# Shaping a minibinder for a DUF7674 family protein

The target is a DUF7674 family protein from *Microbulbifer*.

Target sequence: MDLDTFCRKIKETYPEISAKTDKVYDDYWNRLVQMEFSSYAWFESLANTLNSEMKKKVVADNYQALFKTISKEYELGESGVMNAIDVAFVENLFWQVQCDDAQPYWEVMPDNLKELYVGFHGQEPL

Starting binder sequence: SERKKAGHMERYGVVKNAYDKAVEKDPELKEELEEQMEEIKELIEEGAGQEAHVALREMREYLISLLKQ

Modelled complex:
């Protein structure tokens, strides 16, 4: 599917984490920049929201299904979706997260997303 | 890779929206930041993805901090 359709699917399927992500997106982009909605900015905001969840020690199993959905669409989606998952979502995941907090999330993360992370950052977030 | 460049250019476009807004509010920022914005674009086009990622994050944070004032 295309990127904007995938973004809407995530918001419909995972309303709780998406509402938290919308707040991060609004605080950073809507209120200050007043740009047209950007799915790239939203997926970056999703990564930042998950980083905050890690720091708050929210149980990683809550997000296993979300990671599997993103992983599946990376393999099946259009190049725009693949790019957003890679450079907007995975590249920003685990930013400023301590290893102890990152480890449970890393363990539930699908292998293709792990490969994207290590391929870019050169190491695990552990 | 050419796919990574396209993705980083999309990230650049998001940051450029913040740049354009900041310059709209304070035109002197164009003289301060225009060359840095062009340098980020060049890093992406050269395939220096890690450097571009860091530069995009730093520019985004700076621009957002200015817009909060």
């Amino acid at each position: 599917m295309d990127l904007d359709t995938f973004c809407r699917k995530i918001k419909e399927t995972y309303p709780e984490i998406s509402a938290k992500t919308d707040k991060v997106y609004d605080d950073y982009w809507n209120r200050l920049v007043q740009m047209e909605f950007s799915s790239y900015a939203w997926f970056e905001s999703l990564a930042n929201t998950l980083n905050s969840e890690m720091k708050k020690k929210v149980v990683a199993d809550n997000y296993q299904a979300l990671f599997k959905t993103i992983s599946k669409e990376y393999e099946l989606g259009e190049s725009g979706v693949m790019n957003a998952i890679d450079v907007a979502f995975v590249e920003n995941l685990f930013w400023q997260v301590q290893c102890d907090d990152a480890q449970p999330y890393w363990e539930v993360m699908p292998d293709n997303l792990k490969e994207l992370y290590v391929g870019f950052h050169g190491q695990e977030p552990l | 890779s050419e796919r990574k460049k396209a993705g980083h250019m999309e990230r650049y476009g998001v940051v450029k929206n913040a740049y354009d807004k900041a310059v709209e509010k304070d035109p002197e920022l164009k003289e301060e930041l225009e060359e840095q914005m062009e340098e980020i674009k060049e890093l992406i086009e050269e395939g220096a993805g890690q450097e571009a990622h860091v530069a995009l994050r730093e520019m985004r944070e700076y621009l957002i901090s200015l817009l909060k004032q």

All structures and outcomes described here are computed predictions, not verified by measurement.

## The acidic patch and the Q34 loop

Step 1 makes K4R in the binder, and predicted binding is about equivalent to that of the starting design. The lysine forms salt bridges with target D86 and E91. Arginine keeps only the first, but rests against target V87 and F120 and hydrogen bonds to the L116 backbone. These gains may offset the loss, and K4 stays.

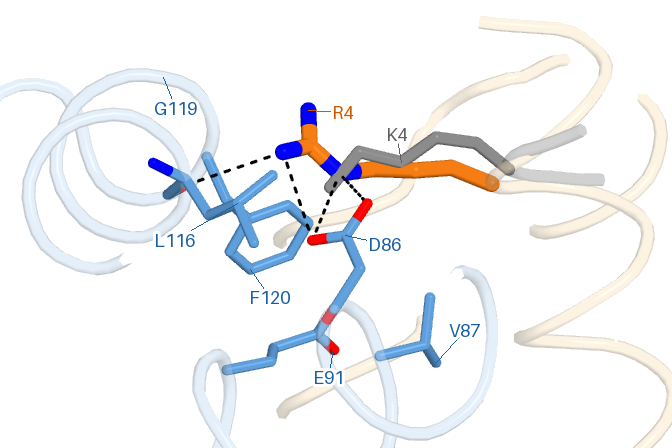
K4R near target D86, E91, L116 and F120, with the old side chain gray, the new one orange and target residues blue. Dashes in these pictures mark polar contacts in a single prediction; some don't hold up in repeat predictions, and the text doesn't count them.

Following K4D and V14L in step 2, the modelled complex is less stable. Leucine meets target W29, M35 and A41 just as valine does, whereas aspartate puts a negative charge beside target D86 and E91. Repulsion in place of salt bridges is the likely cause, though the mutations are not separated.

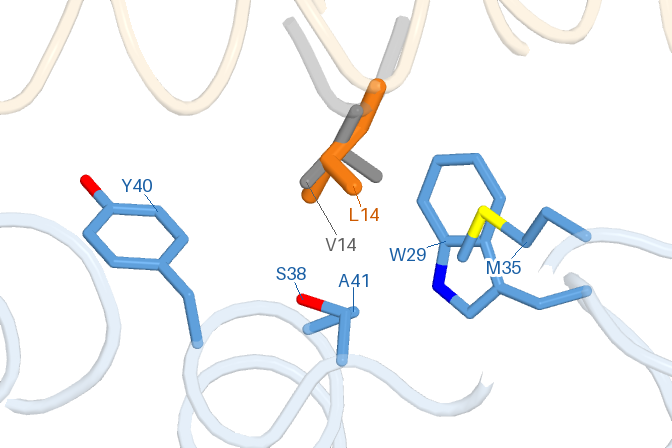
V14L among target W29, M35 and A41.

In step 3, the calculations indicate that R3I with Q50F disfavors complex formation. Isoleucine loses the arginine's hydrogen bond to target N83 and salt bridge to D86. Phenylalanine still touches target F120, but cannot replace the glutamine's hydrogen bond to its backbone. Either loss could matter.

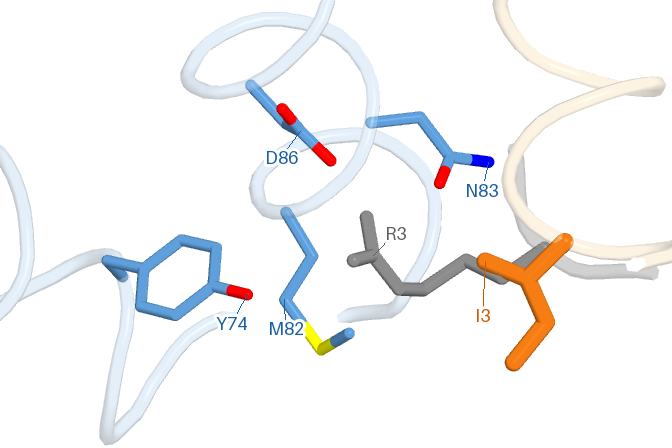
R3I beside target M82, N83 and D86.

Step 4, K21N, is expected to lower affinity. Lysine hydrogen bonds to Q34 in a target loop, while asparagine only grazes target L32 and V33, probably being too short to reach. Binder V14 also loses contact with target M35.

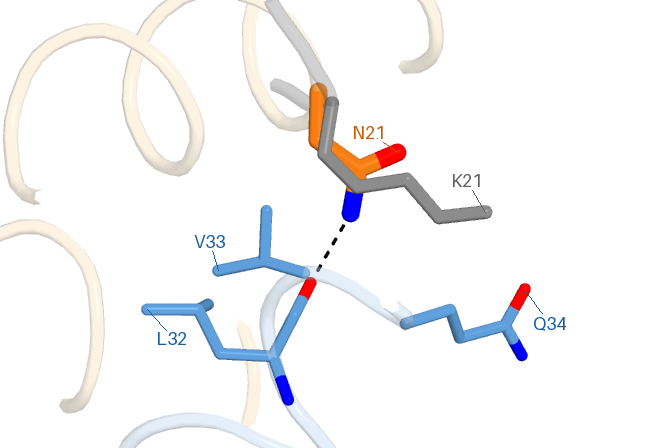
K21N near target L32, V33 and Q34.

Step 5 pairs R3Y with Q50I, and the predicted effect on binding is negative. Tyrosine exchanges the salt bridge for hydrogen bonds to target D86 and the M82 backbone. Isoleucine lies against target F120 without bonding to its backbone, a loss shared with step 3 that casts suspicion on replacing Q50.

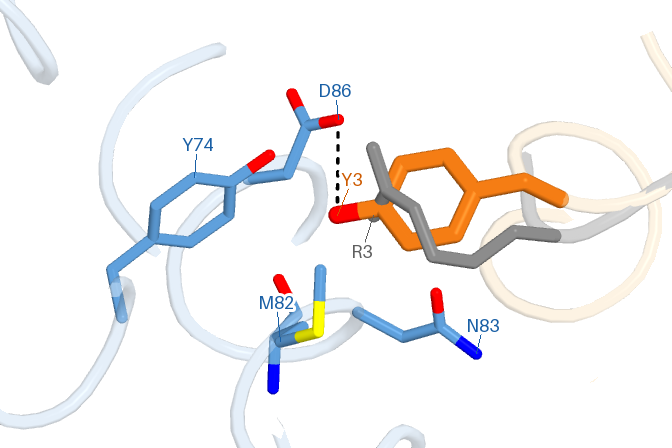
R3Y beside target M82, N83 and D86.

## Around target Y28, W29 and N83

Step 6 builds the K21E and R60I variant, which is predicted to be a much weaker binder. Isoleucine remains against target Y28 and W29, but forfeits the arginine's salt bridge to E44 and hydrogen bond to Y28. Glutamate touches target V33 and loses the bond to Q34. Both losses of polar pairing plausibly contribute.

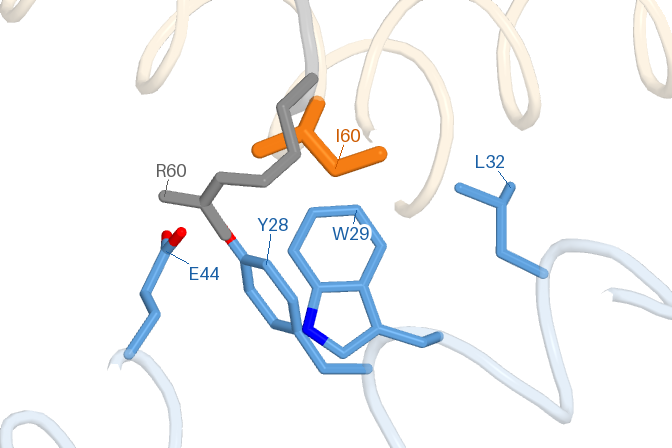
R60I among target Y28, W29, L32 and E44.

In step 7, R3M and E10I give predicted binding comparable to the best design so far, still the starting one. Methionine has no salt bridge to target D86, but touches N83 and bonds to it through the binder backbone. Isoleucine leans on target Y40 as glutamate does. Neither original charge appears essential, though both stay.

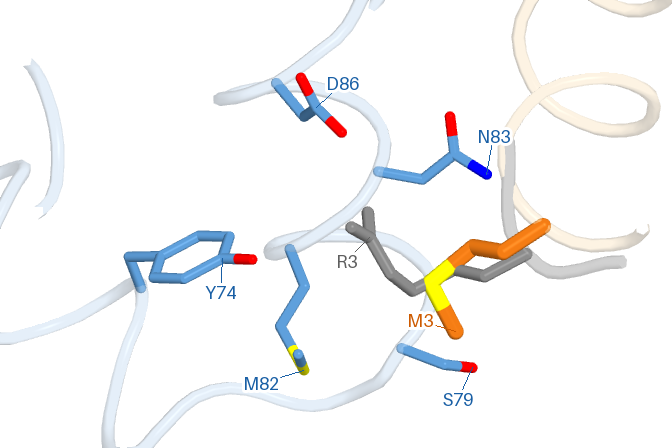
R3M near target M82, N83 and D86.

After A18Q and Q50F in step 8, the modelled complex is far less stable. Where alanine only brushes the target, glutamine reaches W29 and bonds to the Y28 backbone. However, binder V14 loses target M35, binder I64 loses target L32, and position 50 again lacks its hydrogen bond. The larger residue at 18 may disturb nearby packing, so new contacts need not mean a better fit.

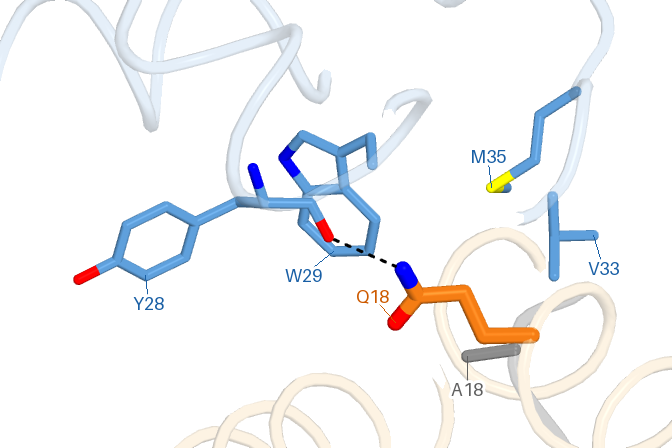
A18Q among target Y28, W29, V33 and M35.

Step 9 takes R3I alone, which the calculations find roughly neutral toward complex formation. Isoleucine hardly reaches target M82 and N83, so the arginine's hydrogen bond and salt bridge seem dispensable. This points to Q50F as the main liability in step 3. The starting design remains the best so far.

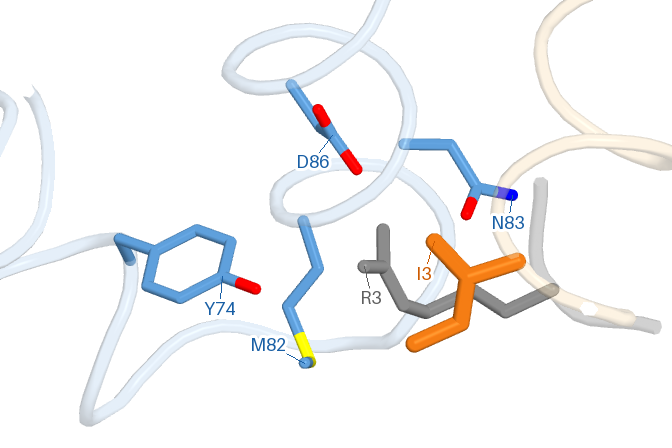
R3I with target Y74, M82, N83 and D86.

Step 10, R60K, is expected to raise affinity greatly. Lysine keeps the salt bridge to target E44 and the contact with W29, while giving up the arginine's interactions with Y28. Elsewhere, binder K4 gains contact with target F120. The binder's G7 backbone also bonds to target Y40, but does so in several weaker variants too. The slimmer cation may fit better here, although the contacts do not explain so large a gain. R60K is carried forward.

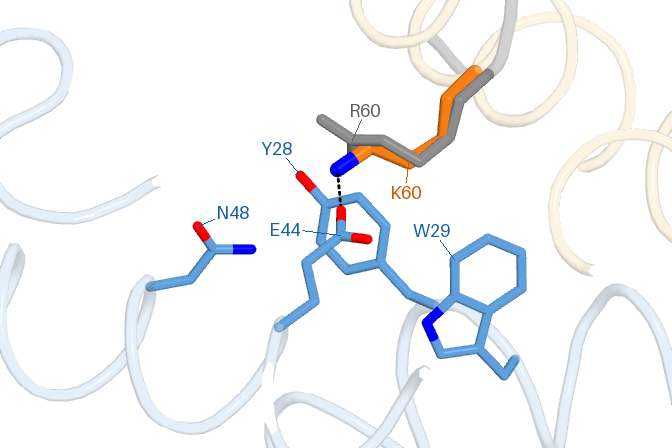
R60K among target Y28, W29, E44 and N48.

## The Y40 surface and the E91 region

In step 11, the computed effect of V14H with R57N is positive. Histidine retains the valine's contacts with target W29, M35 and A41, extends to Y40 and hydrogen bonds to S38. Asparagine stays against target W95 but drops a bond that R57 makes to target N92 in the best design so far. A ring with polar nitrogens seems suited to the mixed surface facing position 14, though the credit cannot be divided. Both mutations are kept.

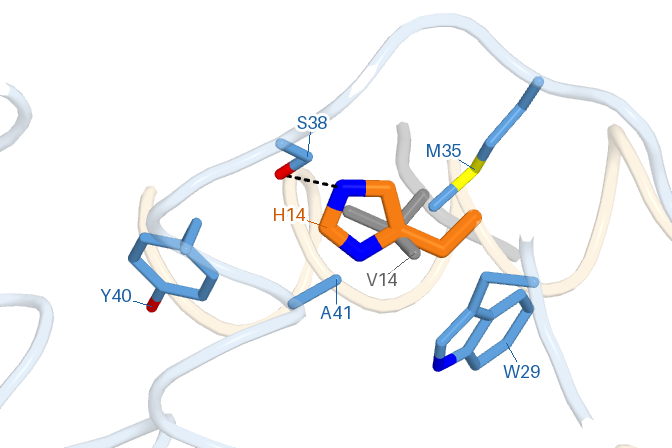
V14H among target W29, M35, S38, Y40 and A41.

Step 12 adds H8I and R11W to that design, giving a much weaker predicted binder. Isoleucine touches target V87 but loses the histidine's hydrogen bond to E91 and contact with F120. Tryptophan spreads over target W29, Y40 and E44, at the cost of the arginine's salt bridge to E44. Added hydrophobic contact apparently cannot compensate for taking partners from these carboxylates.

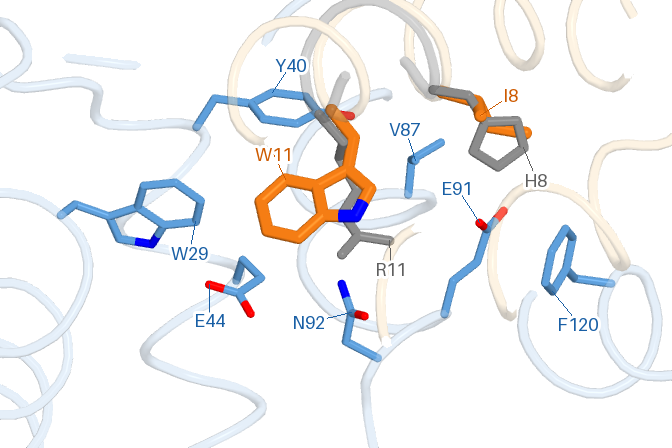
R11W and H8I near target W29, Y40, E44, V87 and E91.

Step 13 returns to K4R, and predicted binding is about level with the best design so far. Arginine again trades the salt bridge to target E91 for contacts with V87, F120 and the L116 backbone. Either cation seems acceptable, and lysine stays.

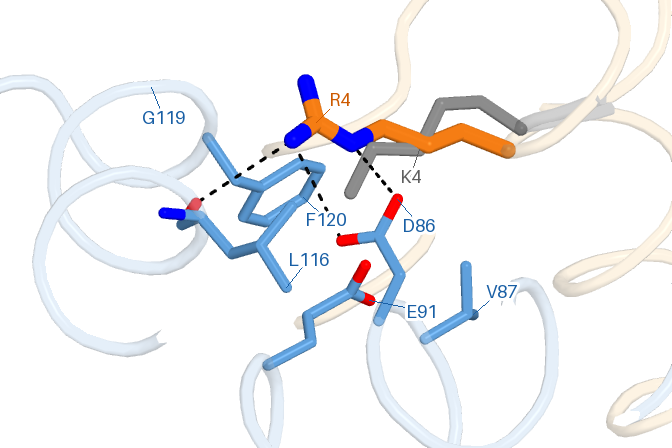
K4R beside target D86, V87, E91, L116 and F120.

## The binder's third helix

With E58L and I64M in step 14, the modelled complex is more stable. Glutamate has no lasting target contact, and leucine only skims W95. Methionine keeps the isoleucine's contact with target Y28 but not L32. Nearby, binder K60 gains hydrogen bonds to target N48 and, through its own backbone, Y28, while binder E61 lets go of Y28. The benefit may come from this resettling of the helix. Both mutations are carried forward.

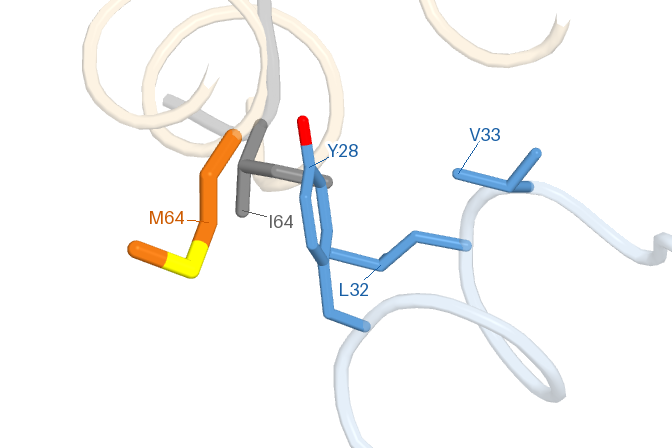
I64M beside target Y28, L32 and V33.

For step 15, the calculations indicate that L63H disfavors complex formation. Leucine scarcely meets target Y28, and histidine makes no persistent target contact, so direct contacts explain little. A polar ring might upset the binder's own packing.

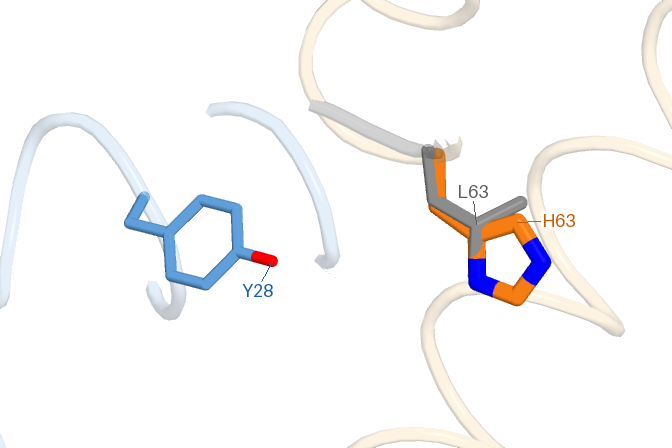
L63H near target Y28.

## The binder's first helix and the interface edges

Step 16, R3Y alone, is expected to leave affinity about intact and is not adopted. Tyrosine keeps the contact with target N83 and adds hydrogen bonds to the M82 and N83 backbones, without evident benefit. This supports Q50I as the problem in step 5, although the surrounding design has since changed.

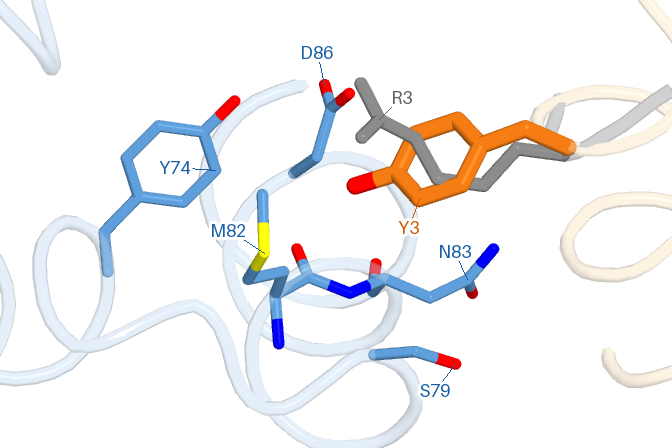
R3Y with target S79, M82, N83 and D86.

In step 17, H8Y with H14V has a strongly negative predicted effect. Tyrosine preserves a hydrogen bond to target E91 but contacts V87 instead of F120. Returning to valine removes position 14's bond to target S38 and its contact with Y40. This fits a useful role for H14, though the bulkier residue at 8 may also cost something.

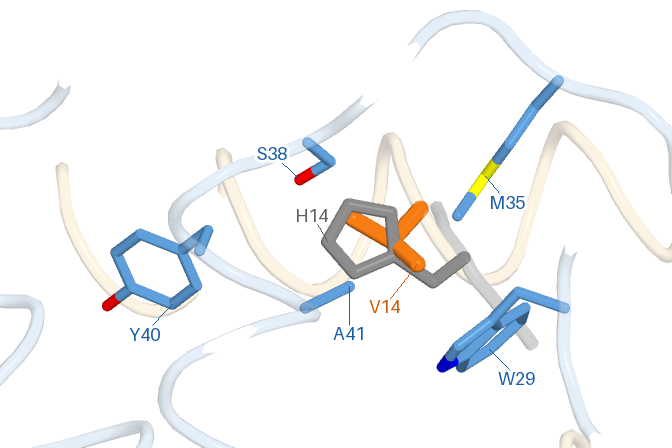
H14V among target W29, M35, S38, Y40 and A41.

Step 18 builds the H8G and L67Y variant, predicted to bind far more weakly. Tyrosine sits on target L32 as leucine does, while glycine abandons the histidine's interactions with target E91 and F120. Binder K21 also loses its bond to target Q34. Glycine tends to destabilize helices, making H8G the likelier culprit, though it is not tested alone.

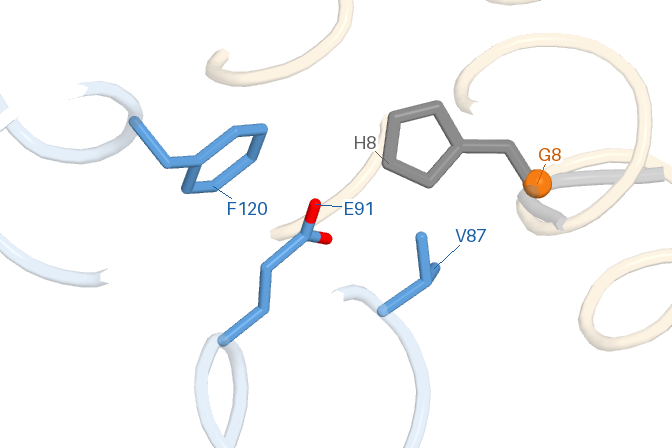
H8G near target V87, E91 and F120.

In step 19, E10M and E61S yield predicted binding about equal to the best design so far. Methionine takes over the glutamate's contact with target Y40, and serine loses the hydrogen bond from position 61 to target W95. Both positions appear tolerant, and neither mutation is kept.

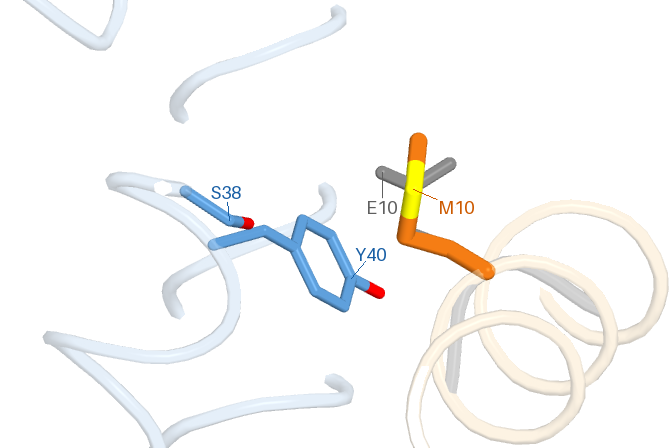
E10M beside target S38 and Y40.

## What the target wants from a binder

The best design overall comes from step 14 and carries V14H, R57N, E58L, R60K and I64M. It is predicted to bind far better than the start, with a confidently modelled interface.

Final binder sequence: SERKKAGHMERYGHVKNAYDKAVEKDPELKEELEEQMEEIKELIEEGAGQEAHVALNLMKEYLMSLLKQ

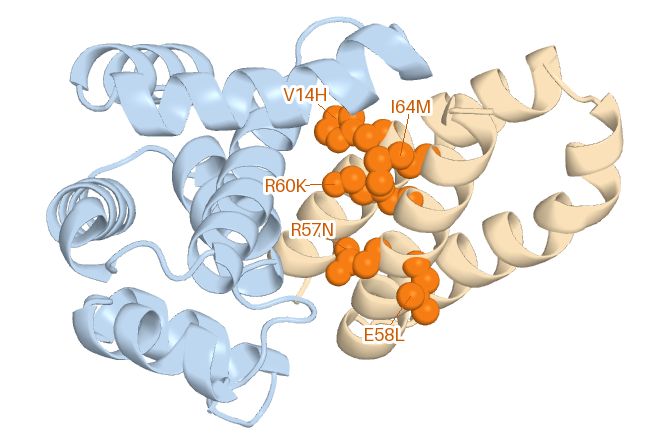
The final complex, with the target pale blue, the binder pale orange and side chains that differ from the start as orange spheres.

The predictions favor partners for the target's acidic residues. The clearest case is lysine at binder position 60, facing target E44. They also favor lysine or arginine at 4 beside target D86, and probably binder R11 and H8 against target E44 and E91, respectively. Every replacement of H8 fares much worse, though always alongside another mutation.

They further favor keeping the hydrogen bonds from binder K21 to target Q34 and from binder Q50 to the target's F120 backbone. Histidine at 14 with asparagine at 57, and leucine at 58 with methionine at 64, are supported as pairs. Binder positions 3, 10 and 61 appear to allow more freedom.

The predictions argue against an acid at binder position 4, asparagine at 21, histidine at 63, hydrophobic replacements at 50 or 60, and possibly extra bulk at 18. At the key polar sites, hydrophobic contact appears to be a poor substitute for a well-placed charge or hydrogen bond.